Talking through an antibody interface on asparaginyl-tRNA synthetase 1

The problem with this site is that it asks for several kinds of chemistry at once. The target is asparaginyl-tRNA synthetase 1, the enzyme that loads asparagine onto its tRNA, here in a bilaterian form and possibly as a single domain. The surface in question brings together a helix with aromatic and acidic side chains, a loop where lysine sits beside glutamate, and a strand edge with exposed leucines. A binder has to satisfy charge, polarity and greasy surface within one footprint.

The target chain reads: MSSEVIRGTAEMVLELYVSDREGNDATGDGTKEKPFKTGLKALMTVGKEPFPTIYVDSQKENERWDVISKSQMKNIKKMWHREQMKNDSREKKEAEDNLRREKNLEEAKKIIIKNDPSLPEPACERI

The binder was an antibody Fv, with a heavy chain (HC) and a light chain (LC), and the starting version reads: VH: QVQLKESGPGLVAPSQSLSITCTVSGFSLTSYYVHWVRQPPGKGLEWLGIIWPPNLISYDSALMSRLSISKDNSKSQVFLKMNSLQSTDTAMYYCASTESNSYYYYLYWGQGTLVTVSA VL: DVLMTQTPLSLPVSLGDQASISCRSSQILEDSFGYSYLEWYLQKPGQSPKLLIYKASRRASGVPDRFSGSGSGTDFTLKISGVEAEDLGVYYCFQTLFLPYTFGGGTQLEIK

Backbone model:
Amino acid sequence: MSSEVIRGTAEMVLELYVSDREGNDATGDGTKEKPFKTGLKALMTVGKEPFPTIYVDSQKENERWDVISKSQMKNIKKMWHREQMKNDSREKKEAEDNLRREKNLEEAKKIIIKNDPSLPEPACERI
Amino acid sequence: QVQLKESGPGLVAPSQSLSITCTVSGFSLTSYYVHWVRQPPGKGLEWLGIIWPPNLISYDSALMSRLSISKDNSKSQVFLKMNSLQSTDTAMYYCASTESNSYYYYLYWGQGTLVTVSA
Amino acid sequence: DVLMTQTPLSLPVSLGDQASISCRSSQILEDSFGYSYLEWYLQKPGQSPKLLIYKASRRASGVPDRFSGSGSGTDFTLKISGVEAEDLGVYYCFQTLFLPYTFGGGTQLEIK
Repeated sequence: MSSEVIRGTAEMVLELYVSDREGNDATGDGTKEKPFKTGLKALMTVGKEPFPTIYVDSQKENERWDVISKSQMKNIKKMWHREQMKNDSREKKEAEDNLRREKNLEEAKKIIIKNDPSLPEPACERI
Repeated sequence: QVQLKESGPGLVAPSQSLSITCTVSGFSLTSYYVHWVRQPPGKGLEWLGIIWPPNLISYDSALMSRLSISKDNSKSQVFLKMNSLQSTDTAMYYCASTESNSYYYYLYWGQGTLVTVSA
Repeated sequence: DVLMTQTPLSLPVSLGDQASISCRSSQILEDSFGYSYLEWYLQKPGQSPKLLIYKASRRASGVPDRFSGSGSGTDFTLKISGVEAEDLGVYYCFQTLFLPYTFGGGTQLEIK
């Protein structure tokens, strides 16, 4: 794949490396030297479209890396989207729980609390 | 606690170079994006570039020839360098960061550092 | 580059009024899964910008429910129901789908 600078465009994230046999999702950084193990980790690290070119272990003799196939890329994108849908479901549940808590407080108390928004970190649910 | 703090030179002469360091704490640069944004006094926000967790970088193409972004994960530092400064580079410079695949999106900003380019 | 056009440039309001700020992009801001990468920020005088809305309509943590974002494609709106004094400042929209990422020009929310 050739990379040429086009007027008005920023330099793009160009490539990440994934190797099932040599990669590591915990310690890899997506370079040739320290590839990720899974394509899902590569897409999760980028976090949104457009995704960079993904290189994987070559099936060809005398080549180390090949560009990921279209079908493999489609599968990894589906896995990535499934993770986004899990996050979407968590956000929806948290919003519903917060609304329920606000309604319960209003019904239980006569005091109306108008908060100044504070800027703390969001409270994370723990299981 | 997530914190970002920019440190820069304050006053710089025209044609000289700018170096700004964003020091982060409370998270690892191996899992967070870092943006650079500037704001000339009395004007709007201007995105300058981003460095991704796997050390991948994008810049604004108008500044690309003068701009360099890098990081040192072990020091929790991100660096902005800009050459050939002109008075139009006078601005508040911010770093801002978010986790690359958080369950909840939240963008943390530093407080900014003013850089004045003046003879 | 994606041009982000905000209107109005200045929006005077009385406290308690509803405010509405428009952001229009020169390109569709939806990815192939339908996610819109449009954010809204408030910058109060002398402060860093603070995130209000992400993915066009989702409130960031700690943001009051009087703030709501809507829109898709190229047209986006931030609404503030019952403006409070602490809401005064400059509002920016910001797109993070196409590189380079771009801000709108800003909308100054101020008291009449």

Numbering runs sequentially along each chain. The structures were predicted, and each effect was computed by comparing modelled interfaces, never measured at the bench.

In the starting model, HC CDR2 lay near target L16 and T45, and HC CDR3 near M44, N87, R90 and E91. LC CDR1 covered E49, K77, W80, H81 and D88, while LC R58 formed salt bridges with D88 and E91. This design was the first parent.

Trial 1 was HC Y106L + LC S32M. The binder bearing both substitutions underperformed the parent by a wide margin in the predictions, so the parent stayed. HC Y106, in CDR3, had no steady contact with the target. LC S32, in CDR1, had hydrogen-bonded to target E49 through both its backbone and its side chain. Neither new residue could be placed reliably in the model. Methionine cannot replace serine's side-chain hydrogen bond, which may have contributed, but the pair leaves the blame unassigned.

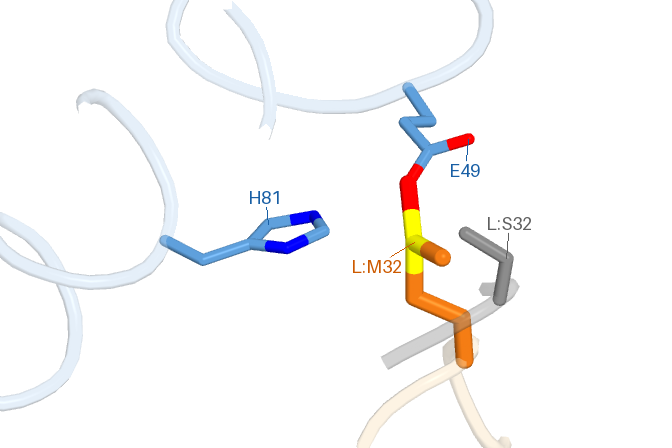
LC S32M beside target E49 and H81, with the old side chain in gray, the new one in orange and the target's residues in blue. Throughout, dashed lines are the polar contacts of just the one model drawn; only those that persist from model to model count as bonds in the text.

Trial 2 was HC P53T + HC S58A, both in CDR2. Predicted affinity for this variant went up plainly, and it became the new parent. P53 had packed against target T45, whereas T53 packed against D29. Position 58 had only grazing contact, with M12 before and E11 after. The pose shifted, and HC W52 gained packing on V46 and a hydrogen bond to its backbone, while HC N101 lost its hydrogen bond to Q84. Threonine's polar side chain probably suits a place beside an aspartate better than proline does, though the two substitutions were not separated.

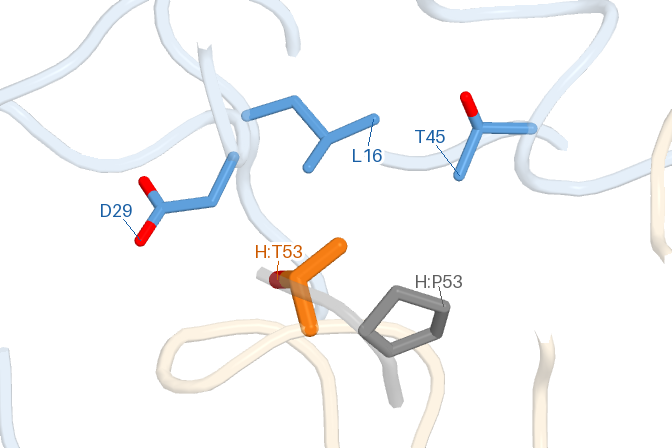
HC P53T, with target L16, D29 and T45.

Trial 3 was HC P54V, next door in CDR2. It was expected to improve binding, by a clear step, and was carried forward as the parent. P54 had packed on target D29 alone, and V54 packed on both D29 and T45. With a shift in pose, HC Y33 gained hydrogen bonds to the backbone of T45 and V46, and LC S32 gained one to K77. Some packing was lost, including HC L56 on P52. Valine's nonpolar side chain may simply cover more of this surface than proline's did.

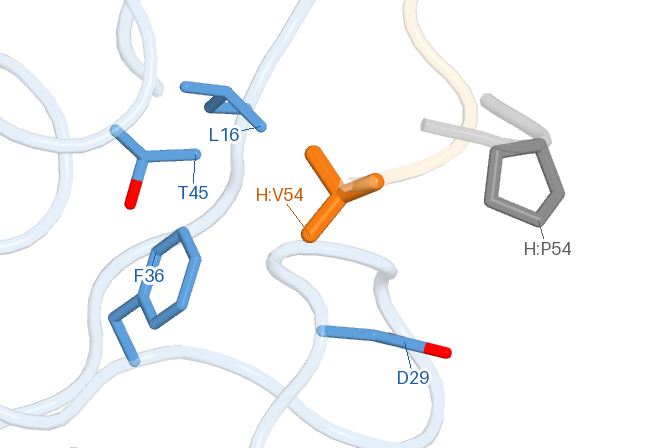
HC P54V, with the old binder laid onto the new pose, near target L16, D29, F36 and T45.

Trial 4 was LC S32G, in CDR1. Entry for this variant, verdict: a severely impaired binder, by prediction, and the parent stayed. S32 had held target E49 through backbone and side chain, and K77 through its side chain. G32 kept no steady contact. The pose moved too, and HC Y33 gave up its hydrogen bonds to the backbone of T45 and V46 for packing on K48. Glycine has no side chain to offer E49 or K77, which probably accounts for part of the loss.

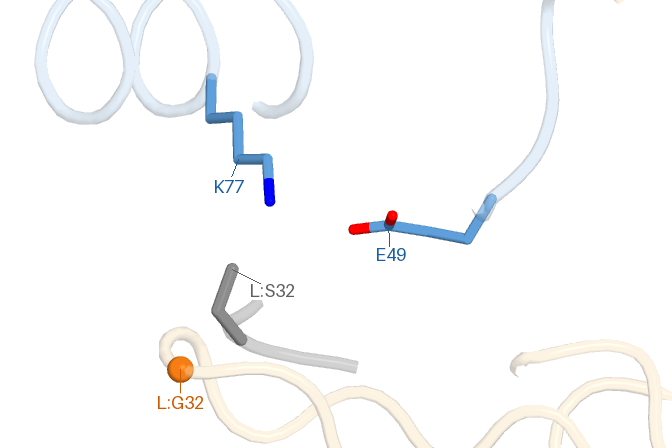
LC S32G, with target E49 and K77.

Trial 5 was HC Y33R + LC F33L, one in each chain's CDR1. Summary line for this pair and binding to the target, predicted direction: steeply downward, with the parent retained. R33 kept the hydrogen bonds to the backbone of target T45 and V46. LC F33 had packed on K77, W80 and H81, while L33 touched W80, H81 and Q84. Elsewhere, HC Y103 lost its packing on N87 and R90. Leucine lacks the aromatic ring that phenylalanine set against W80 and H81, a plausible cost, but the trial cannot divide the loss between the two substitutions.

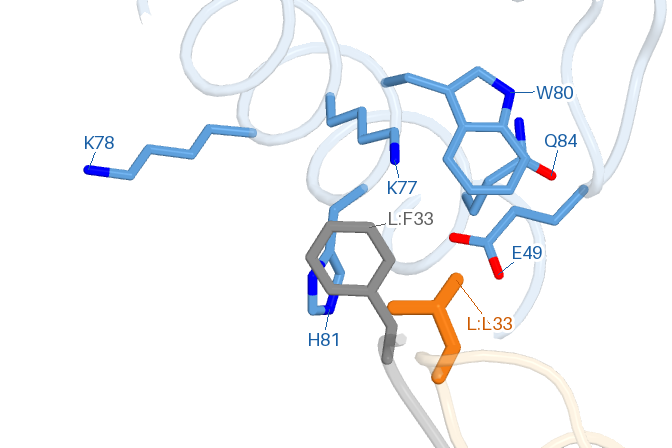
LC F33L, with target E49, K77, K78, W80, H81 and Q84.

Trial 6 was LC Y54R + LC R58E, in the framework and CDR2. Annotation for the binder: the pair was predicted to make it bind the target much worse, and the parent stayed. Y54 had packed on and hydrogen-bonded to target E91, and R58 had made salt bridges with D88 and E91. Neither replacement kept a steady contact. Glutamate at 58 would face two acids with a like charge, so repulsion is a fair inference, although the share owed to Y54R is unknown.

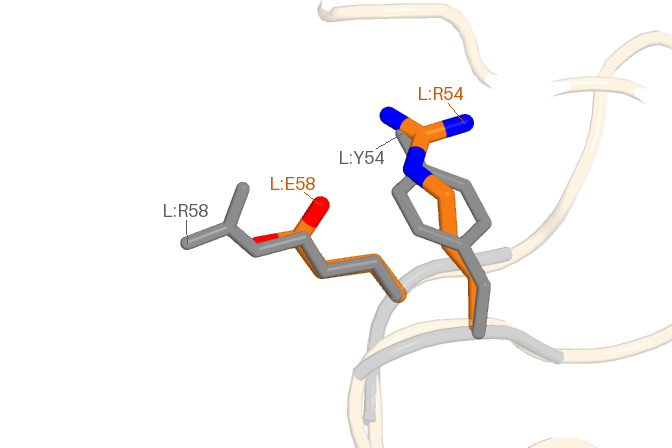
LC Y54R and R58E, with the old binder laid onto the new pose and no target residue close enough to be drawn.

Trial 7 was HC N55L, in CDR2. The binder bearing it underperformed the parent in the predictions, by a plain margin, and was not carried forward. N55 had only grazed target V13, and L55 only grazed E4. The listed differences lay mostly in the light chain, where S32 lost its hydrogen bond to K77, L97 its packing on E49, and Y101 its hydrogen bond to K48. T96 gained one to K48. A greasy leucine that finds no greasy partner has little to contribute, which may be part of the story.

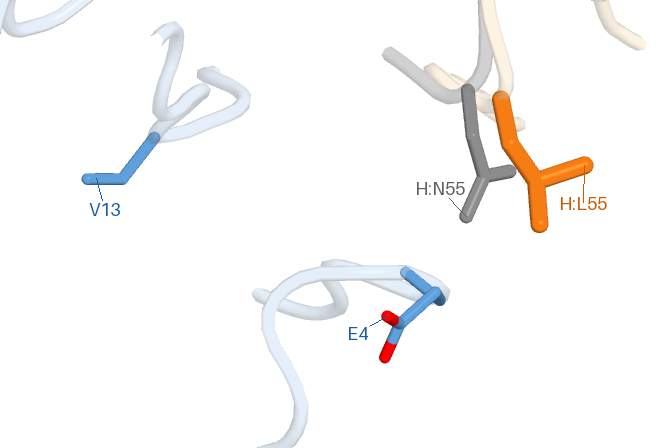
HC N55L, with target E4 and V13.

Trial 8 was HC T53D, at a position changed earlier. Predicted affinity for this variant went down sharply, so T53 stayed in the parent. Both side chains made only slight contact with target T45, and the one listed loss was the LC S32 hydrogen bond to K77. The contacts at position 53 do not explain so large a drop. A new negative charge in the neighbourhood of D29 is a reasonable suspect.

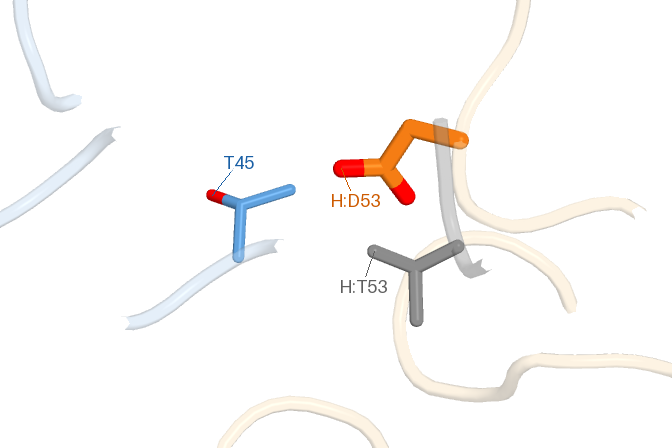
HC T53D, with target T45.

Trial 9 was HC Y103K + LC S32N, in HC CDR3 and LC CDR1. The pair was expected to weaken binding greatly, and the parent stayed. Y103 had packed on target N87, R90 and E91, while K103 only brushed E91 and E94. N32 kept both kinds of hydrogen bond to E49 and packed on it, but lost the bond to K77. Lysine has no aromatic ring to lay against the helix, which may matter here, though the two effects cannot be separated.

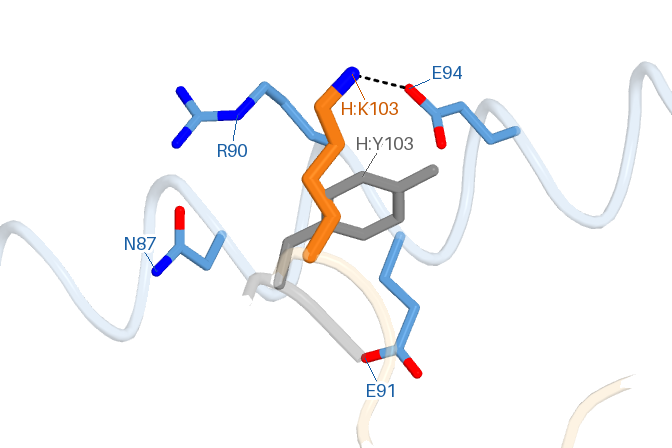
HC Y103K, with target N87, R90, E91 and E94.

Trial 10 was HC Y33T, in CDR1. Entry for this variant, verdict: an impaired binder, by prediction and by a plain margin, with the parent unchanged. Y33 had hydrogen-bonded to the backbone of target T45 and V46, and T33 made no steady contact. The pose shifted, bringing HC S61 and LC P100 onto A10. Threonine also carries a hydroxyl, but it is much smaller than tyrosine and probably falls short.

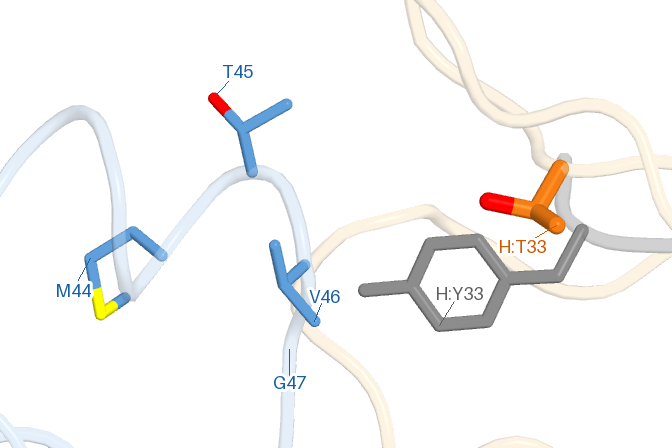
HC Y33T, with target M44, T45, V46 and G47.

Trial 11 was HC T53F + HC N55L, both in CDR2. Summary line for this pair and binding to the target, predicted direction: far downward, and the parent stayed. F53 packed on target F36 and T45, where T53 had made only light contact with T45. L55 barely met E15. In the shifted pose, HC V54 lost its packing on T45, and LC S32 lost its hydrogen bond to K77. The phenylalanine's added contact may have come at its neighbour's expense. N55L had already looked unfavorable alone, so T53F cannot be judged by itself.

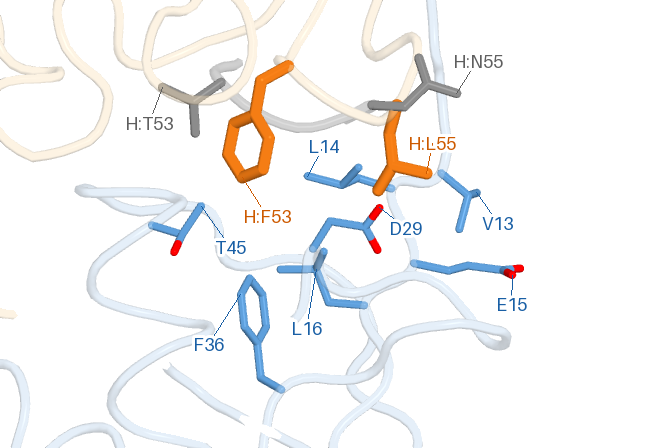
HC T53F and N55L, with target V13, L14, E15, L16, D29, F36 and T45.

Trial 12 was HC L56I, in CDR2. Annotation for the binder: this substitution was predicted to make it bind the target much worse, and L56 remained in the parent. L56 had packed on target L14 and L16, but I56 kept only L16. The pose shifted, and LC S32 lost its hydrogen bond to K77. The two side chains are equally greasy and differ in branching, so shape rather than polarity is the likelier cause.

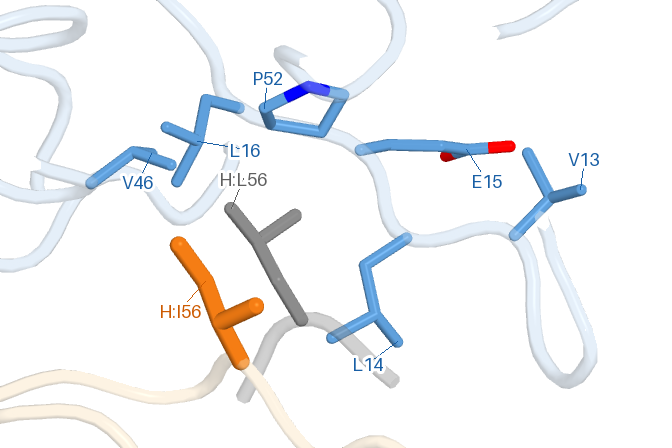
HC L56I, with target V13, L14, E15, L16, V46 and P52.

Trial 13 was HC Y33S, in CDR1. The binder bearing it underperformed the parent in the predictions, by a plain margin, and was set aside. Serine lost the hydrogen bonds to the backbone of target T45 and V46 and made no steady contact of its own. HC N101 also lost its packing on M44. As with threonine, a small hydroxyl side chain seems unable to stand in for tyrosine.

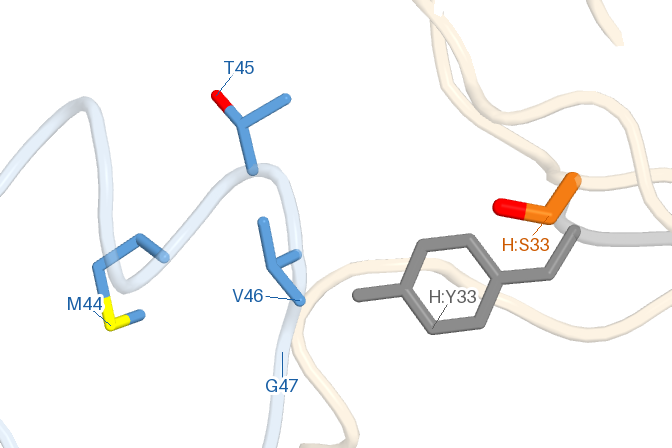
HC Y33S, with target M44, T45, V46 and G47.

Trial 14 was HC N101L, in CDR3. Predicted affinity for this variant went down, plainly but not drastically, and the parent stayed. Asparagine and leucine both packed on target M44, so the direct contact does not explain the result. The pose shifted, LC S32 lost its hydrogen bond to K77, and HC S61 and LC P100 gained packing on T9 and A10. Leucine's loss of polarity may matter, but that is a weak inference.

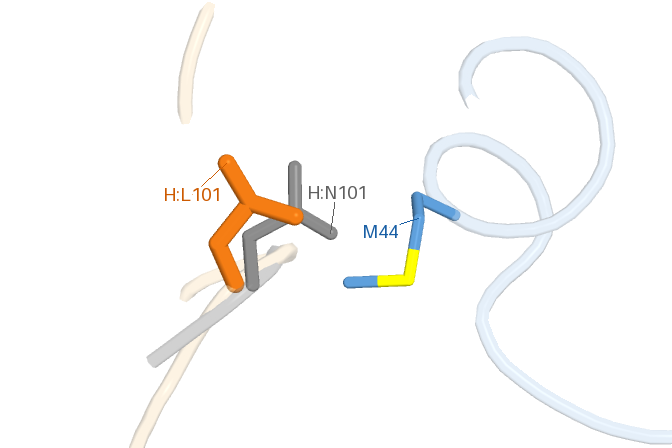
HC N101L, with target M44.

Trial 15 was LC Y54Q, in the framework. It was expected to weaken binding greatly, and the parent kept its tyrosine. Y54 had packed on and hydrogen-bonded to target E91, and Q54 made no steady contact. In the shifted pose, LC Y35 also lost its hydrogen bond to D88 and its packing on Q84. Glutamine is polar but has no aromatic ring, so polarity alone is probably not enough here.

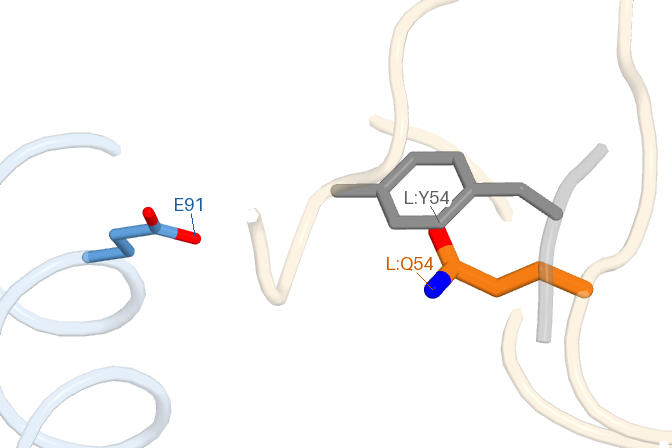
LC Y54Q, with target E91.

Trial 16 was LC D31W + LC T96D, in CDR1 and CDR3. Entry for this variant, verdict: a severely impaired binder, by prediction, with the parent retained. D31 had packed on target E49 despite their like charges, and W31 packed on E49 and P50. T96 had made a backbone hydrogen bond to K48, which D96 replaced with packing and a salt bridge. Both new residues therefore had contacts, and the damage may lie elsewhere, since the pose shifted and LC S32 lost its side-chain hydrogen bond to E49. The contacts do not settle which substitution was responsible.

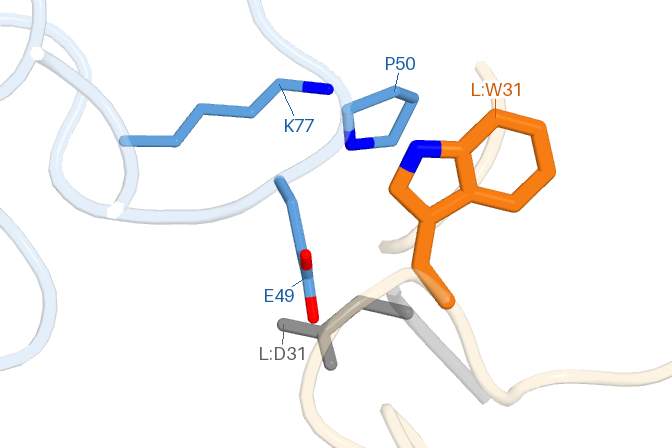
LC D31W, with the old binder laid onto the new pose, near target E49, P50 and K77.

Trial 17 was LC Y35R + LC L99M, in CDR1 and CDR3. Summary line for this pair and binding to the target, predicted direction: downward, by a plain margin, so the parent stood. Y35 had packed on target H81, Q84 and D88 and hydrogen-bonded to D88. R35 made a salt bridge with D88, hydrogen-bonded to H81 and packed on Q84. M99 only touched P50, where L99 had no steady contact. The new charge pairing may not repay the lost aromatic packing, but the pair leaves this open.

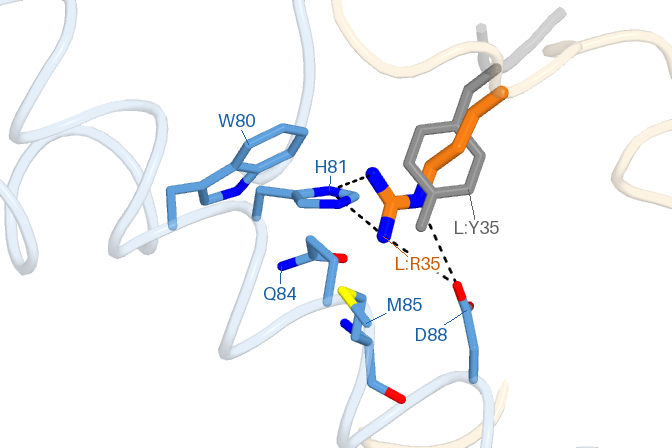
LC Y35R, with target W80, H81, Q84, M85 and D88.

The best design was therefore the parent from trial 3, carrying HC P53T, S58A and P54V, and it was predicted to be far better than the start. It reads: VH: QVQLKESGPGLVAPSQSLSITCTVSGFSLTSYYVHWVRQPPGKGLEWLGIIWTVNLIAYDSALMSRLSISKDNSKSQVFLKMNSLQSTDTAMYYCASTESNSYYYYLYWGQGTLVTVSA VL: DVLMTQTPLSLPVSLGDQASISCRSSQILEDSFGYSYLEWYLQKPGQSPKLLIYKASRRASGVPDRFSGSGSGTDFTLKISGVEAEDLGVYYCFQTLFLPYTFGGGTQLEIK

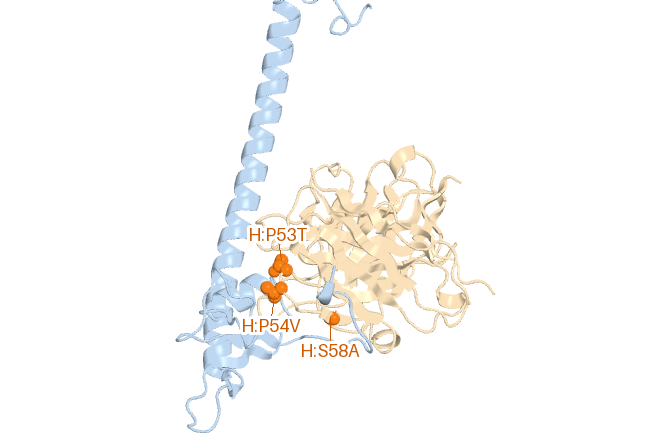
The whole final complex, with the target in pale blue, the binder in pale orange and the side chains that differ from the start as orange spheres.

What does this target want from a binder? The predictions favor a polar, small serine at LC 32, facing E49 and K77. Glycine there was costly by itself, while methionine and asparagine were tried only in pairs. They favor tyrosine at LC 54 against E91, since glutamine alone failed badly. Arginine at LC 58 suits the acids D88 and E91, and the advice to avoid an acid there is sensible but rests on a paired trial. Aromatic residues at LC 33, LC 35 and HC 103 look well matched to the helix, with the same reservation.

On the heavy chain, the predictions favor tyrosine at 33, reaching the backbone of T45 and V46, over serine or threonine. Arginine kept those bonds but was tested only in a losing pair. They favor leucine at 56 for L14 and L16, valine over proline at 54, and asparagine over leucine at 55 and 101, though the contacts explain those last two poorly. At 53, threonine came in with a winning pair, and aspartate is best avoided near D29. More contact did not guarantee a better prediction, so a new side chain has to earn its place without disturbing its neighbours.